# Minibinder substitutions against a Bacteroidota S-adenosylmethionine decarboxylase

The binder covered a face of Bacteroidota S-adenosylmethionine decarboxylase built mainly from β-strands, with nonpolar side chains beside histidines and other polar groups. The starting design, a 75-residue minibinder, met this surface through its first two helices and the loop between them.

Target sequence: MSYIPGLHILAEIITEEQYLLEEFSSLKEYLNELVKRYELTEVGQVFHNFQPAGFTGVLCLTESHISIHTWPENHLLTLDIYLSNYQKQNDQKARDIFENLKIFFRAKSFNVQEIKR

Starting binder: DEAREFLATLLRMLDYFPPDEVAHIFLQFAAQMERRGQGGDGPSPEQVERVRAAMDEDDETARERIRAVLEEILQ

All structures and outcomes here were computed, and none was measured experimentally. Each mutant was made from and compared with the reference, the best design up to that point. Substitutions always refer to the binder.

## Met13His

Met13, in helix 1, lay against target Cys60. Histidine was predicted to be neutral and was not retained. It kept that contact and reached target Val43, while binder Glu21 hydrogen-bonded to target His8, without net benefit.

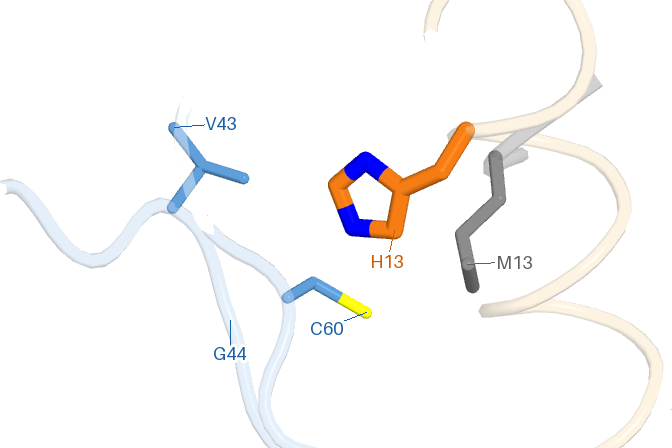
Met13His near target Val43 and Cys60, with the old side chain gray, the new one orange and target residues blue. In every panel, a dashed line is a polar contact in that particular model; a bond that most other predictions lack is treated as absent in the text.

## Ile25Glu

Ile25, in helix 2, rested on target Val58. The glutamate mutant ranked about level, leaving the reference unchanged. It still touched Val58 and hydrogen-bonded to target Ser67 and His69, but repulsion from nearby target Asp80 may have offset those gains.

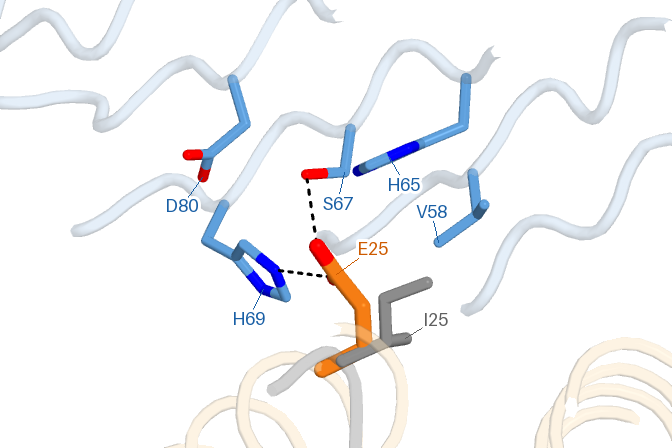
Ile25Glu with target Val58, Ser67, His69 and Asp80.

## Ala3His

Ala3, early in helix 1, only grazed target His48. Histidine had no appreciable predicted effect and was dropped. It packed against and hydrogen-bonded to His48, perhaps too peripherally to matter.

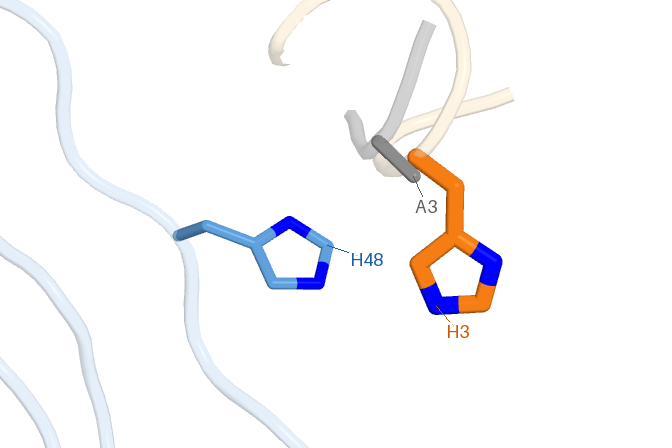
Ala3His beside target His48.

## Phe17Ala

Phe17, in the loop, contacted target Cys60 and Glu63. Truncation to alanine was neutral in silico, and phenylalanine stayed. Alanine made no lasting target contact, suggesting that the ring had contributed little net benefit.

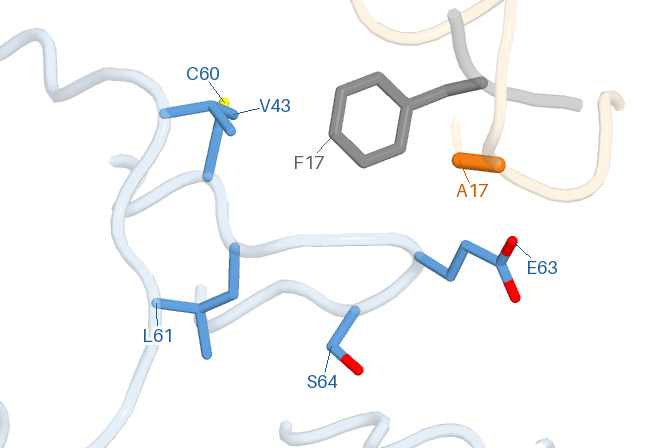
Phe17Ala near target Cys60 and Glu63.

## Ala3Arg/Met13Gln

These helix 1 substitutions replaced Ala3, at the fringe of target His48, and Met13, on target Cys60. The pair was predicted to impair binding and was discarded. The mutant could not be placed reliably on the target, and neither substitution could be blamed individually.

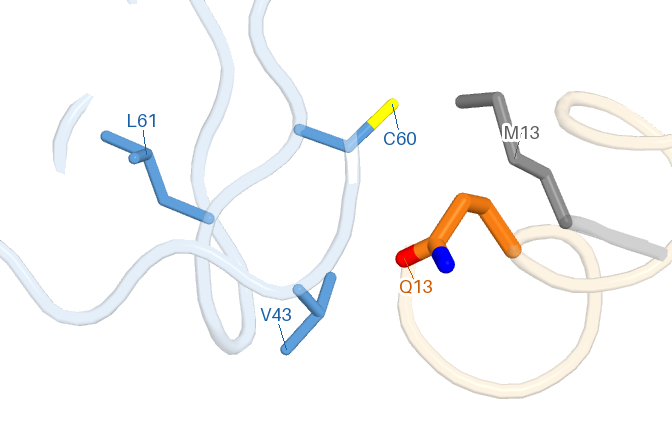
Met13Gln near target Val43, Cys60 and Leu61.

## Glu21Asp

Glu21, in helix 2, packed against and hydrogen-bonded to target His65 and formed a salt bridge with target Arg117. Aspartate was predicted to improve binding greatly, and this mutant became the reference. It preserved the packing and salt bridge, while binder Gln28 gained a hydrogen bond to target Thr78. The shorter side chain may have held the charge with less flexibility and let the helix seat better.

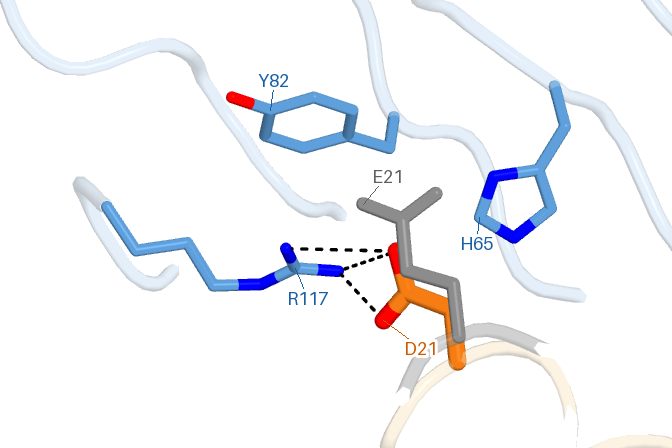
Glu21Asp with target His65, Tyr82 and Arg117.

## His24Phe/Arg36Lys

In helix 2, His24 hydrogen-bonded to target Asp80. Arg36 touched target Phe50, paired with Glu73 and hydrogen-bonded to the backbone of Ala53 and Thr70. The double mutant ranked far worse and was rejected. No dependable binding arrangement emerged. Phenylalanine lacks histidine's polar groups and lysine offers fewer donors than arginine, so either could have been responsible.

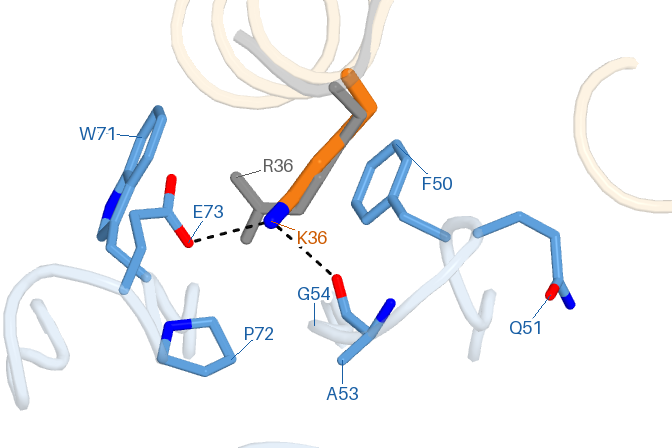
Arg36Lys near target Phe50, Ala53 and Glu73.

## Leu7Tyr

Leu7, in helix 1, had no persistent target contact. The tyrosine mutant outperformed the reference in silico and replaced it. Tyr7 also stayed off the target. Binder Glu5 gained contact with target Val46 and binder Phe17 with target Glu63 and His65, while binder Phe6 lost target His48 and Val58. These shifts did not clearly explain the gain.

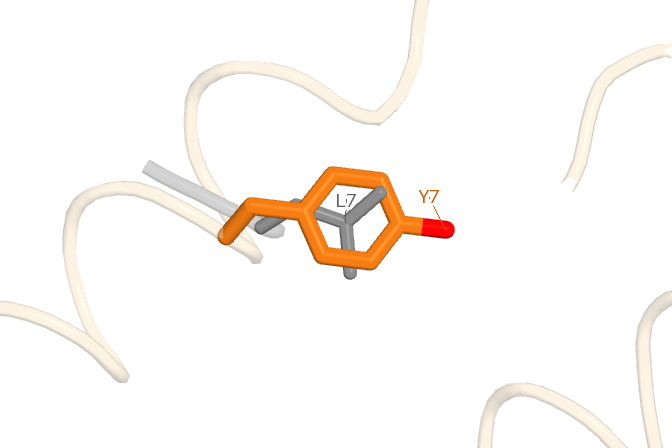
Leu7Tyr, with no target residue close enough to draw.

## Gln32Lys

Gln32, in helix 2, nestled against target Phe50, His69 and Trp71, hydrogen-bonding to Thr56, His69 and the backbone of Phe55 and Thr70. Lysine was predicted to be strongly deleterious and was not kept. Only the Phe50 and Trp71 packing and the Thr70 bond survived. An amide both donates and accepts hydrogen bonds, which probably suited this site better than a charged donor.

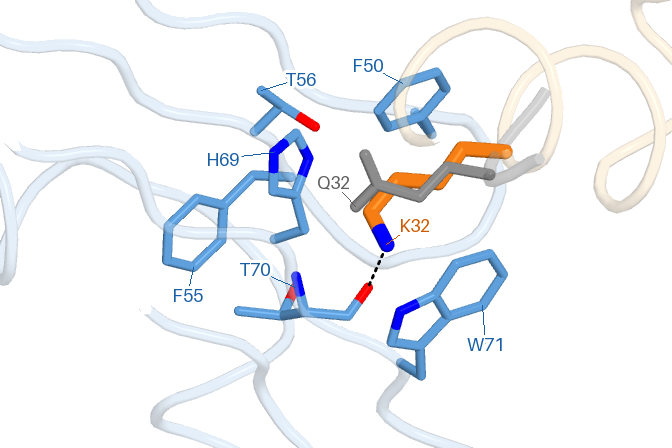
Gln32Lys among target Phe50, Thr56, His69 and Trp71.

## Phe17Leu/Gln38Arg

Phe17 now lay against target Glu63, Ser64 and His65, while Gln38, in a later loop, brushed target Phe50 and Gln51. The predicted effect was positive, and both substitutions were carried forward. Leu17 kept those contacts and added target Cys60, whereas Arg38 made no stable contact. Binder Phe6, Tyr16 and Ile25 gained packing on target Val43 or its neighbours across the sheet, Val58 and His65. Leucine may have fitted better, but neither substitution was tested alone.

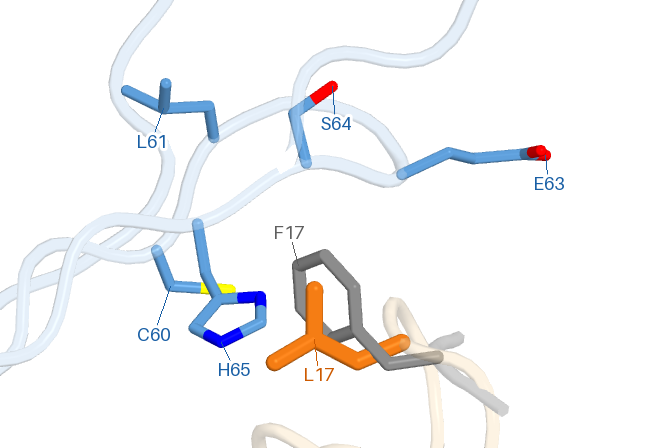
Phe17Leu with target Cys60, Glu63, Ser64 and His65.

## Leu17Lys

Leu17 packed against target Cys60, Glu63, Ser64 and His65. Lysine underperformed in silico, so leucine remained. It traded that packing for hydrogen bonds to the backbone of target Leu61 and Ser64. Since alanine had been tolerated earlier, the cost may have come from partly burying a charge as much as from lost packing.

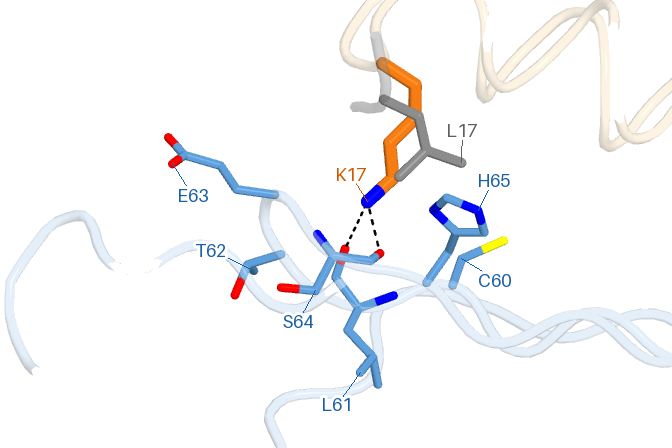
Leu17Lys near target Cys60, Leu61 and Ser64.

## Ala31Ile

Ala31, in helix 2, touched target Trp71. The isoleucine mutant ranked worse and was set aside. It touched the same residue, so the contacts offered no explanation, although β-branched side chains generally favor helices less than alanine does.

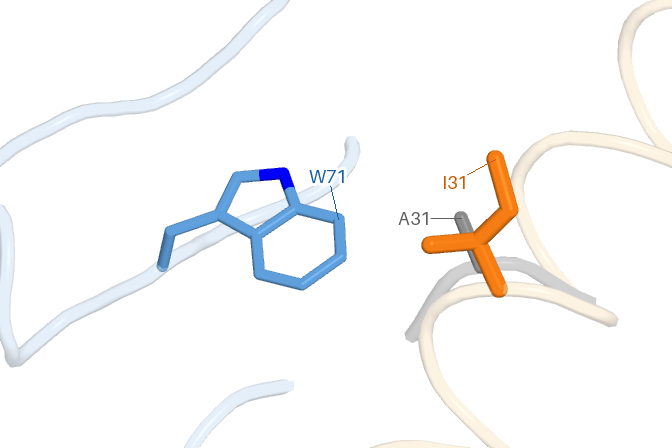
Ala31Ile against target Trp71.

## Thr9Gln

Thr9, in helix 1, sat on target Val46. Glutamine left predicted binding essentially unchanged and was not adopted. It maintained the contact, and binder Met13 reached target Gln45, suggesting an accommodating site.

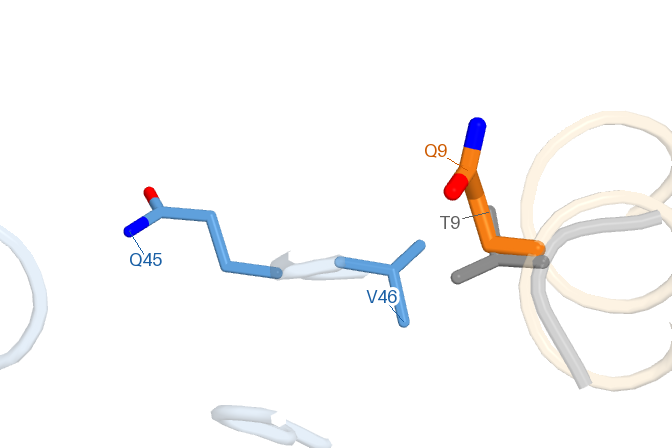
Thr9Gln beside target Gln45 and Val46.

## Tyr16Phe

Tyr16, at the end of helix 1, leaned on target Val43. Phenylalanine performed comparably in silico, and the reference stood. The ring still met Val43, so the hydroxyl appeared dispensable.

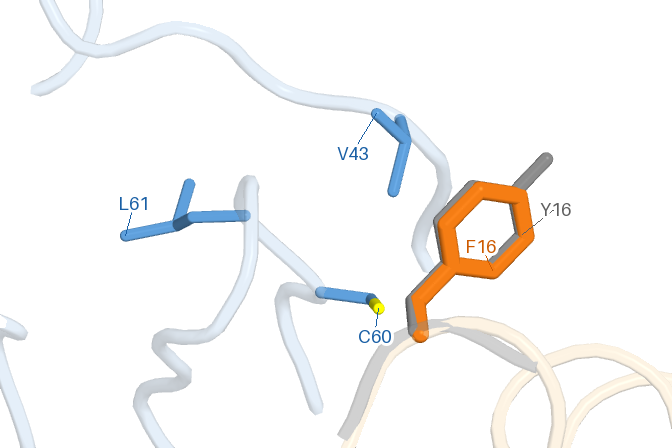
Tyr16Phe near target Val43, Cys60 and Leu61.

## Arg35Ala

Arg35, in helix 2, contacted target Trp71 and formed a salt bridge with target Glu73. The predicted effect of alanine was negligible, and arginine stayed. Ala35 still touched Trp71. The lost salt bridge may have mattered little because binder Arg36 also paired with Glu73.

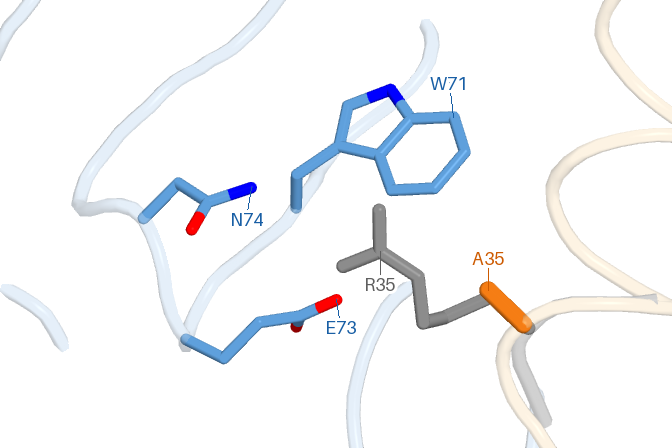
Arg35Ala with target Trp71, Glu73 and Asn74.

## Gln32His

Gln32 joined packing on target Phe50, His69 and Trp71 to hydrogen bonds with Phe55, Thr56, His69 and Thr70. The histidine mutant ranked far worse and was discarded. The packing persisted, but only the Thr70 hydrogen bond remained, and binder Gln28 lost its bond to target Asp80. The rigid ring probably could not place its polar atoms where the amide had.

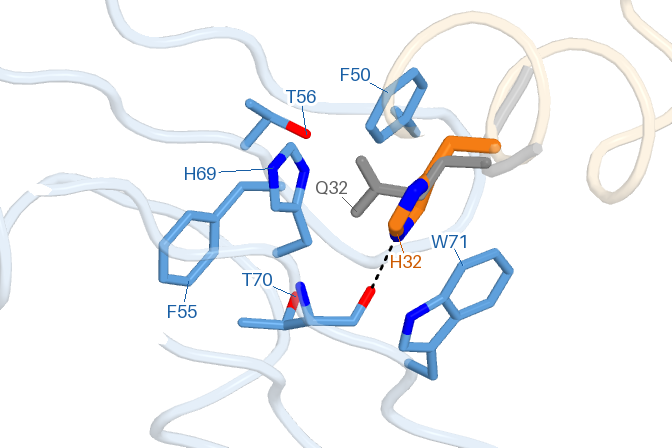
Gln32His among target Phe55, Thr56, His69 and Thr70.

## Asp21Leu

Asp21 rested on target His65 and paired with target Arg117. Leucine was predicted to impair binding severely and was rejected. It packed against target His65, Tyr82 and Arg117 but could form no salt bridge. Binder Asp20 paired with Arg117 instead, apparently an inadequate replacement, and binder Tyr16 and Leu17 lost some packing.

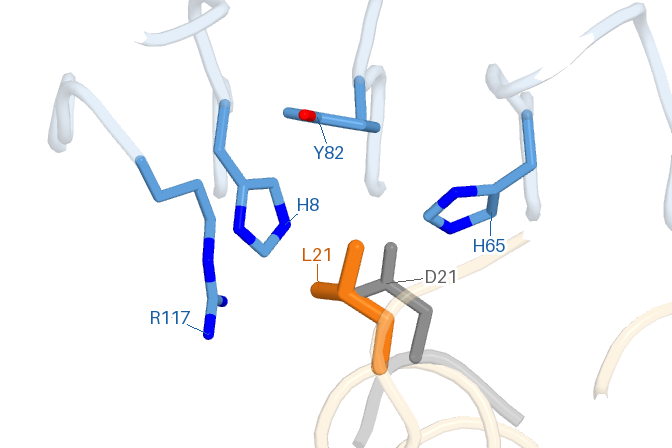
Asp21Leu with target His65, Tyr82 and Arg117.

## Gln32Arg

Gln32 hydrogen-bonded to target Thr56, His69 and nearby backbone, amid aromatic side chains. Arginine was predicted to be deleterious, so glutamine remained. Like lysine, it kept only the packing on target Phe50 and Trp71 and the Thr70 backbone bond. Binder Gln28 gained a hydrogen bond to target His69, but this apparently could not replace the amide's network.

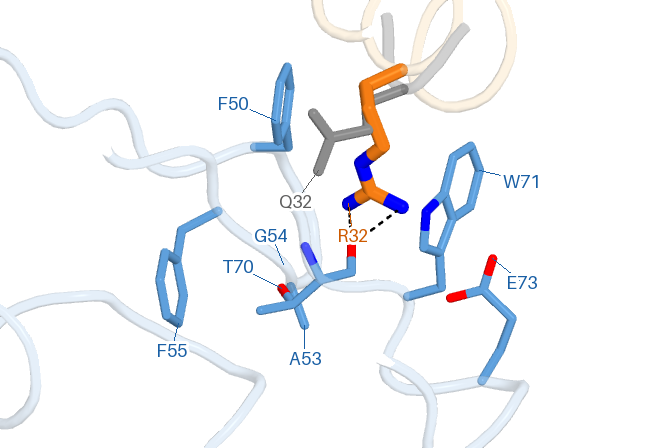
Gln32Arg near target Phe50, Thr70 and Trp71.

## Ile25Leu

Ile25 by now contacted target Val58, His65 and Ser67. Leucine underperformed in silico and was not retained. It touched only Val58, binder His24 and Gln28 lost their hydrogen bonds to target Asp80, and binder Ala31 left target Trp71. Different branching may have unseated the helix, without the compensating polar contacts that glutamate had made.

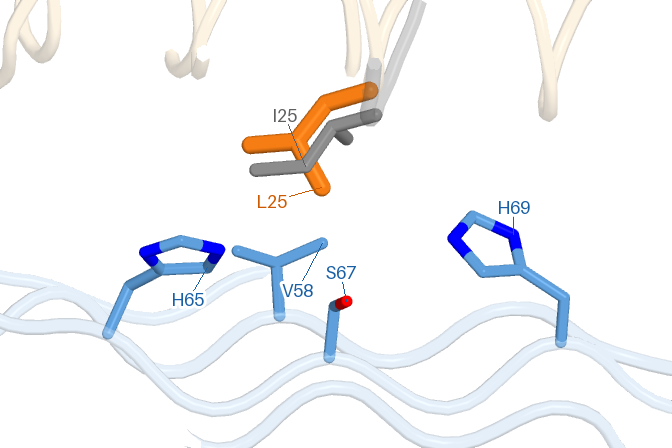
Ile25Leu with target Val58, His65 and Ser67.

## Final design

The best design carried Leu7Tyr/Phe17Leu/Glu21Asp/Gln38Arg. It ranked far better than the start in silico, with a confidently predicted interface.

Final binder: DEAREFYATLLRMLDYLPPDDVAHIFLQFAAQMERRGRGGDGPSPEQVERVRAAMDEDDETARERIRAVLEEILQ

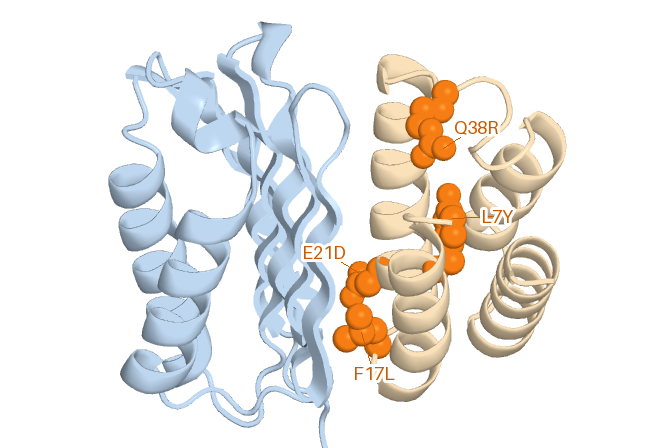
The final complex, with the target pale blue, the binder pale orange and side chains differing from the start as orange spheres.

## What the predictions favor

The clearest predicted requirements lay on binder helix 2. Position 21 favored a short acidic side chain facing target Arg117, and position 32 favored glutamine, bonding to target Thr56, His69 and nearby backbone. Isoleucine suited position 25 over target Val58, and alanine suited position 31 beside target Trp71. His24 and Arg36 were best left together, reaching target Asp80 and Glu73 respectively, though their separate contributions were unresolved.

Binder Phe6, Met13 and Leu17 provided nonpolar cover around target Val46, Val58 and Cys60, and binder Phe29 and Met33 covered target Phe50. Of these, Phe6, Phe29 and Met33 were never varied. Tyr7 helped, apparently indirectly, while positions 9, 16 and 35 tolerated the single alternatives tried.

The predictions argued against leucine at 21 or 25, lysine at 17, isoleucine at 31, and lysine, arginine or histidine at 32. Overall, they favored preserving the polar network of helix 2 over simply adding contacts.